Side-chain edits in a nanobody against a tetratricopeptide repeat protein

The starting design was a 122-residue nanobody that sat against the helices and N-terminal segment of a tetratricopeptide repeat protein from Actinomycetes.

Target: MTDFTPFEDLLRGHAGLLEDTAHDRWVRAQALFADRAYREAAVLLAELLEESGDVRHELTDVRLLLARSLFHSAQLDGTIAVATELLEHDPNEPYAHLLLGRALQRKGRRDEAQPHLRLAELLGGYRT

Starting nanobody: EVQLVESGGGLVQPGGSLRLSCAASGFTFSKNNMSWVRQAPGKGLEWIGRINPYALTKYNPSLKSLVTISRDNSKNTLYLQMNSLRAEDTATYYCARAIRLPGKRSDILDIWGQGTTVTVSS

Folding the sequences together gives this model.
Amino acid sequence: MTDFTPFEDLLRGHAGLLEDTAHDRWVRAQALFADRAYREAAVLLAELLEESGDVRHELTDVRLLLARSLFHSAQLDGTIAVATELLEHDPNEPYAHLLLGRALQRKGRRDEAQPHLRLAELLGGYRT
Amino acid sequence: EVQLVESGGGLVQPGGSLRLSCAASGFTFSKNNMSWVRQAPGKGLEWIGRINPYALTKYNPSLKSLVTISRDNSKNTLYLQMNSLRAEDTATYYCARAIRLPGKRSDILDIWGQGTTVTVSS
């Protein structure tokens, strides 16, 4: 089994760069999102999910912001993937239904989108 | 059985483009990180880049302008698009499944394909 680490990741860990915490990265991701740097926010949020292990209730906000970041940067397949993950954990999360429905709709998958858009309306009051 | 099979290699002229494919089977492709790695004749392994389940990519900085990694989760297929190829890009190209252990910032490449050979020559 080959351990293959990208050069940039090695520099972050041991080459004189300050190691930031998961909290620091979360705060930075929120700032990137607020500045409309959606792709950059999505990259950092996905890294948080990969590194944080299985603390699912603490990661719901990370997944929600990731879904929003992917959607606003037009990464529709990524939006579908993360919204589906959110619904695996909470089938009644209205915002996940909204994003899933809207991403499917933008991909032209309207029959698949409609149940989610209806649930977003019924559960969360979203106008679809 | 977990399997990765690369294809699309061959002879290409300098300045040309080539798209490699990696067909995955035996695991849930859509939930896994994937990487491309190459090995030029007589050289060590060189990491090209990675792509996560959400299609977000990270590249070796020295290759960033040459390559684009993409995936189609509905076809269980990973892709590597290469442009403006040079003789030094002659190599065997491998796809690999990447695993990130909890608390780590590095990948382990645990399953590899057999590779596909790209030759860049006049």

Numbering is sequential along each chain, not an antibody scheme. In the binder's CDR2, Tyr54 lay against target Ala46, Leu66, Ala81 and Val82, while binder Arg50 and Arg100 paired with target Glu50. CDR3 and the framework held the target's N-terminus around Phe4. All structures and effects on binding here were computed, not measured. Each design was made from the best so far, the incumbent, and compared with it.

Predicted effect on affinity, S106Y: none. In CDR3, serine had rested on target Thr5, whereas tyrosine reached Glu8 and Leu11. A neighbouring backbone hydrogen bond to target Phe4 disappeared, perhaps cancelling any gain.

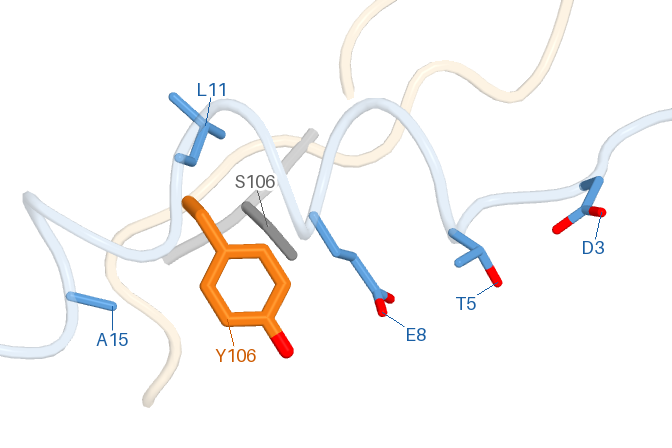
S106Y, with the old side chain gray, the new one orange, and target residues including Thr5, Glu8 and Leu11 blue. Each close-up shows one of several predicted models, with close polar atoms joined by dashes; the text counts only contacts that most of the models share.

In silico, D107S left affinity about the same. Aspartate's hydrogen bond to target Phe4 had come from its backbone, and serine only grazed that stretch, suggesting that the acidic side chain was dispensable.

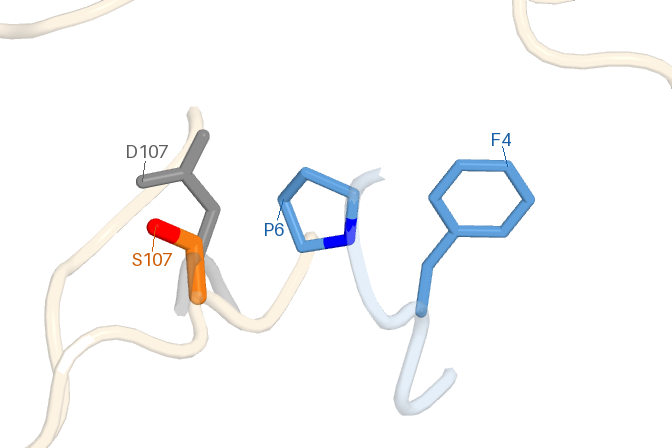
D107S beside target Phe4 and Pro6.

The P53K variant, modelled with the target, was seemingly a stronger binder and became the incumbent. This CDR2 proline had hardly reached target Ala81. Lysine formed salt bridges with target Asp54 and Glu85, a plausible benefit of bringing positive charge to an acidic patch.

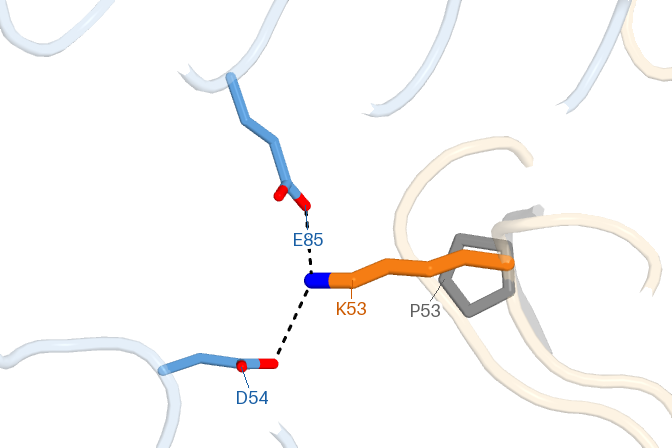
P53K beside target Asp54 and Glu85.

As for N52E/K58N, predicted binding was far looser. In CDR2, glutamate replaced a hydrogen bond to target Glu50 with a like charge, and removing Lys58 cost a salt bridge to target Glu47. Either could have hurt.

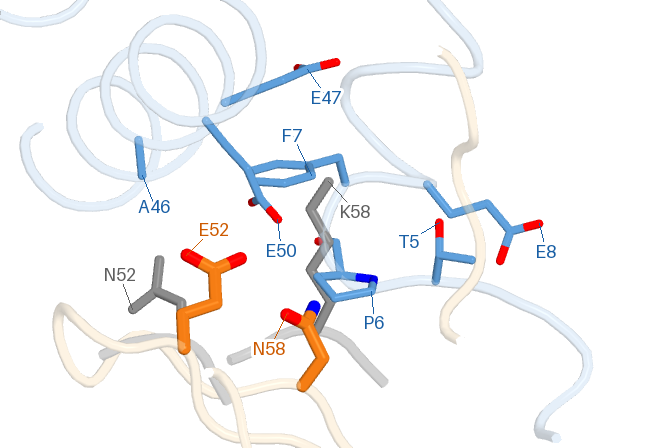
N52E/K58N with target residues including Glu47 and Glu50.

Expected effect on affinity, Y54W/L56I: beneficial, so both were kept. Tryptophan preserved tyrosine's contacts, including the hydrogen bond to target Glu85, while isoleucine kept target Ala42 and Leu70 but lost Val43. The larger ring may have filled the hydrophobic patch better, though neither edit was tested alone.

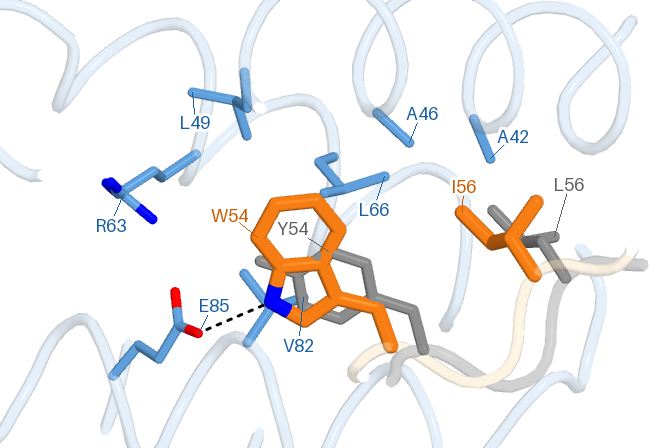
Y54W/L56I with target residues including Ala42, Leu66, Val82 and Glu85.

In silico, I108L made no real difference to affinity. This CDR3 position exchanged a glancing contact with target Thr2 for packing against Asp3, while binder Leu45 and Trp112 came away from target Phe4.

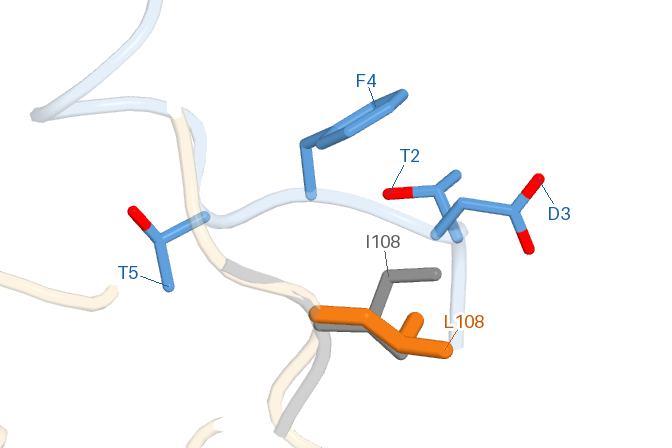
I108L along target Thr2 through Thr5.

Modelled in the complex, R100N/D107G appeared to be a weaker binder. In CDR3, Arg100 had lain against target Glu50, which the shorter asparagine scarcely reached. Glycine, like the aspartate before it, made little contact, but it may have loosened the loop.

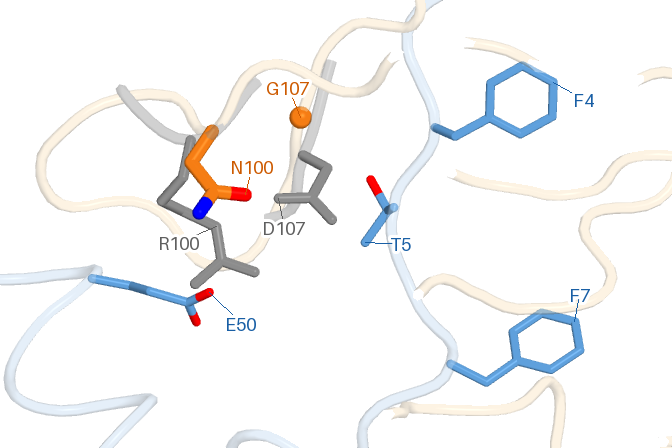
R100N/D107G with target Phe4, Thr5, Phe7 and Glu50.

With N52Q, the binder was predicted to hold more loosely. Glutamine kept the hydrogen bond to target Glu50 and added packing, but binder Gly103 lost its backbone bond to target Glu51, and Arg105 its packing there. The extra length may have disturbed CDR3.

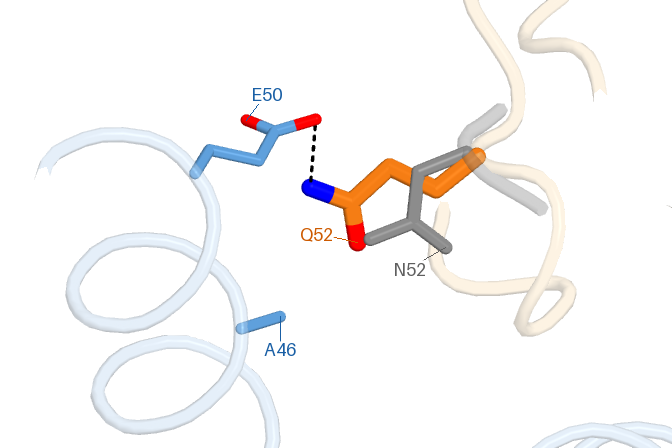
N52Q beside target Ala46 and Glu50.

Computed effect on affinity, D107F: strongly detrimental. The ring skimmed more of the target's N-terminal region than aspartate had, without settling, and binder Asn33 and Arg50 lost their bonds to target Glu50. Bulk here probably disrupted that polar network.

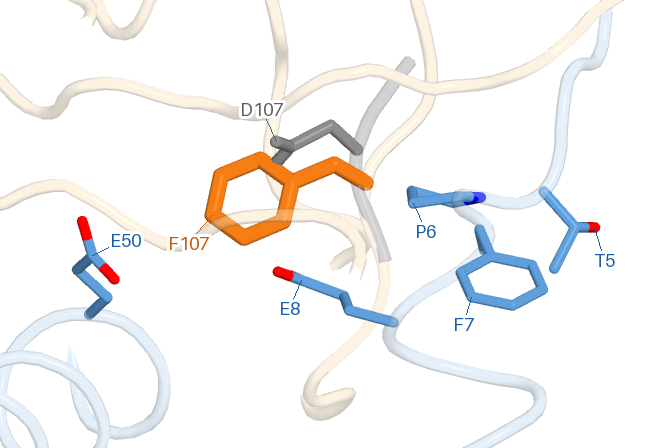
D107F with target Thr5 through Glu8, and Glu50.

In silico, W54N lowered affinity sharply. The variant could not be placed reliably, so its contacts were uncertain. A small polar amide presumably could not replace a ring that had spanned target Leu49, Leu66, Val82 and their neighbours.

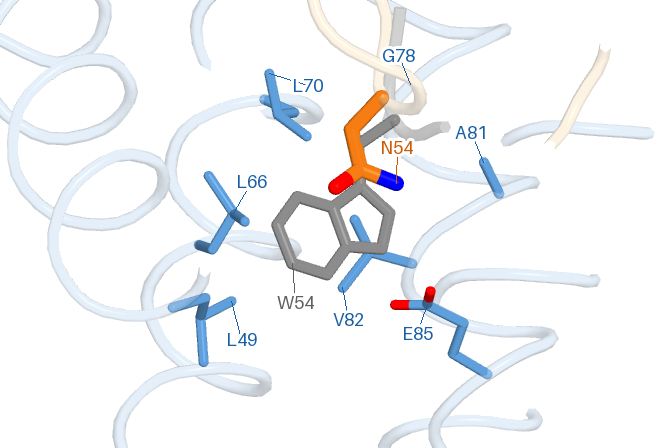
W54N with target residues including Leu49, Leu66, Val82 and Glu85.

The modelled K53S/D107Y variant looked a much weaker binder. Serine gave up the salt bridge to target Glu85. Tyrosine gained a backbone hydrogen bond with target Thr5, but binder Asn33 and Arg50 let go of target Glu50, echoing D107F.

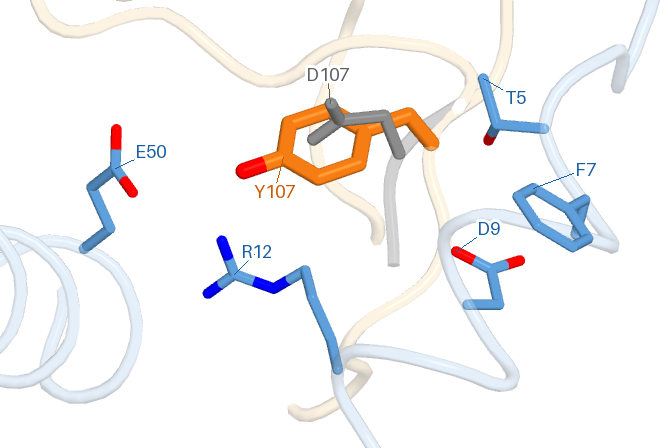
The D107Y edit with target residues including Thr5, Phe7 and Glu50.

Regarding S106E/L109F, predicted binding roughly matched the incumbent's. Neither new CDR3 residue held a steady contact, although Ser106 had brushed target Thr5 and Leu109 had engaged target Thr2 and Phe4. Binder Arg100 regained a salt bridge to target Glu50, but the contacts did not clearly explain the tolerance.

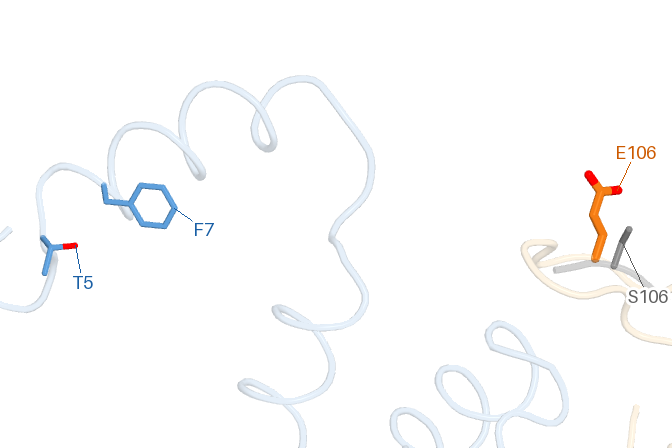
The S106E edit beside target Thr5 and Phe7.

Predicted effect on affinity, A55V: beneficial, and it was carried forward. Alanine had made no lasting contact, whereas valine reached target Asp77 and Gly78. Its branched side chain probably extended the CDR2 packing surface next to Trp54.

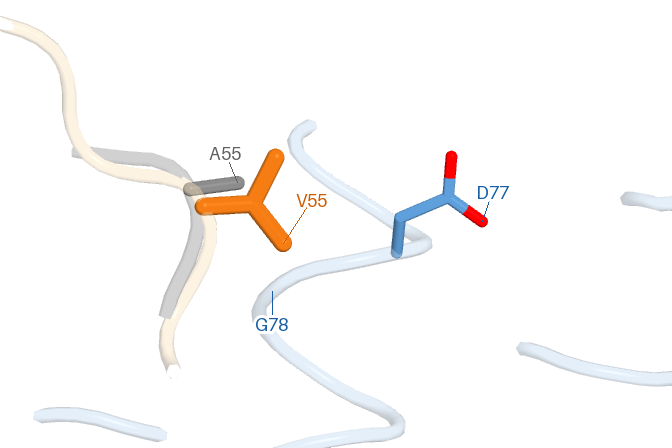
A55V beside target Asp77 and Gly78.

In silico, N33A did not appreciably alter affinity. In this incumbent the CDR1 asparagine only brushed target Glu50, so apparently little was lost when alanine made no steady contact.

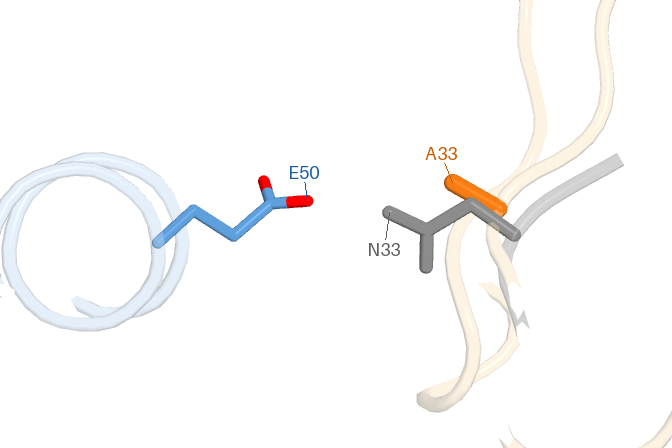
N33A beside target Glu50.

The R50Q/R100L variant, as modelled, seemed a far weaker binder. Glutamine lost Arg50's salt bridges to target Glu8 and Glu50, and leucine kept Arg100's packing without its charge. The binder shifted, and its Leu45 and Trp47 left target Phe4, suggesting that one or both arginines helped set the pose.

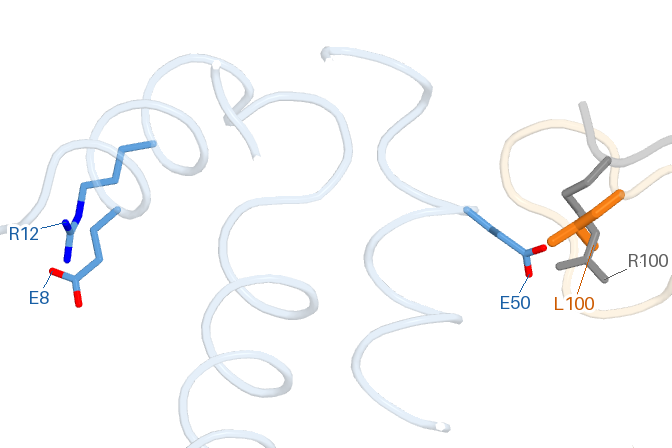
The R100L edit with target Glu8, Arg12 and Glu50.

For D107Y/L109Q, computed binding was much looser. Tyrosine removed a like charge near target Glu8 and hydrogen-bonded to Glu50, but binder Arg50 and Asn52 lost their bonds to that glutamate. Glutamine stayed against target Phe4 without the backbone bond to Thr2. Crowding at binder position 107 was again a plausible cause.

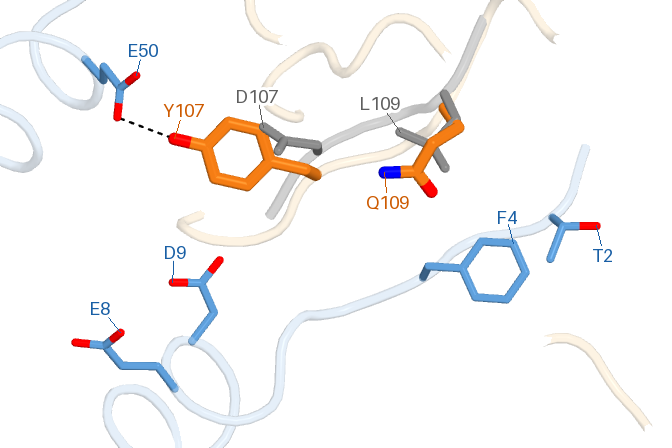
D107Y/L109Q with target residues including Thr2, Phe4, Glu8 and Glu50.

Expected effect on affinity, S106D/D107L: severely detrimental. Ser106's hydrogen bond to target Thr5 vanished, neither new residue found a steady partner, and framework packing on target Phe4 thinned. Removing the like charge near target Glu8 evidently did not compensate, though the two edits could not be separated.

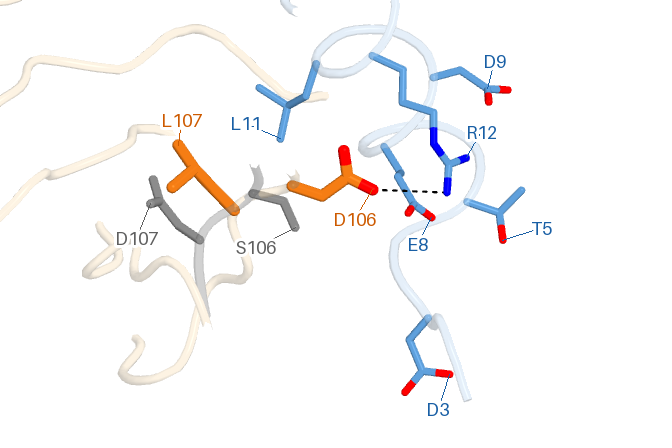
S106D/D107L with target residues including Thr5, Glu8 and Asp9.

The best design of the series carried P53K/Y54W/A55V/L56I. It was predicted to bind far better than the start, with a confidently modelled interface.

Final nanobody: EVQLVESGGGLVQPGGSLRLSCAASGFTFSKNNMSWVRQAPGKGLEWIGRINKWVITKYNPSLKSLVTISRDNSKNTLYLQMNSLRAEDTATYYCARAIRLPGKRSDILDIWGQGTTVTVSS

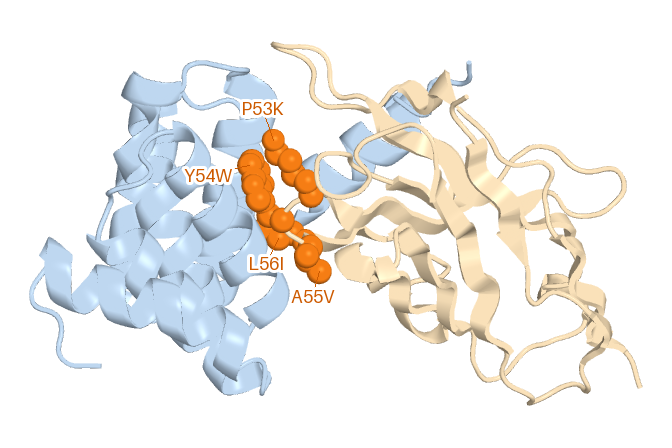
The final complex, with the target pale blue, the binder pale orange and side chains differing from the start as orange spheres.

The predictions favored a CDR2 that matched both the hydrophobic patch and the acids around it: lysine at 53 for target Glu85, a large aromatic at 54 for target Leu49, Leu66 and Val82, and aliphatic side chains at 55 and 56. They also favored keeping binder Arg50, Asn52 and Arg100 around target Glu50, and binder Lys58 by target Glu47, although those three basic residues were only changed in paired edits. Hydrophobic framework residues and binder Leu109 covered target Phe4.

Binder positions 33, 106, 108 and 109 each tolerated some change without predicted gain. The edits to avoid, by these predictions, were a small polar residue at 54, a longer side chain at 52, loss of the positive charges around target Glu50, and bulk at 107, where aspartate or serine sufficed.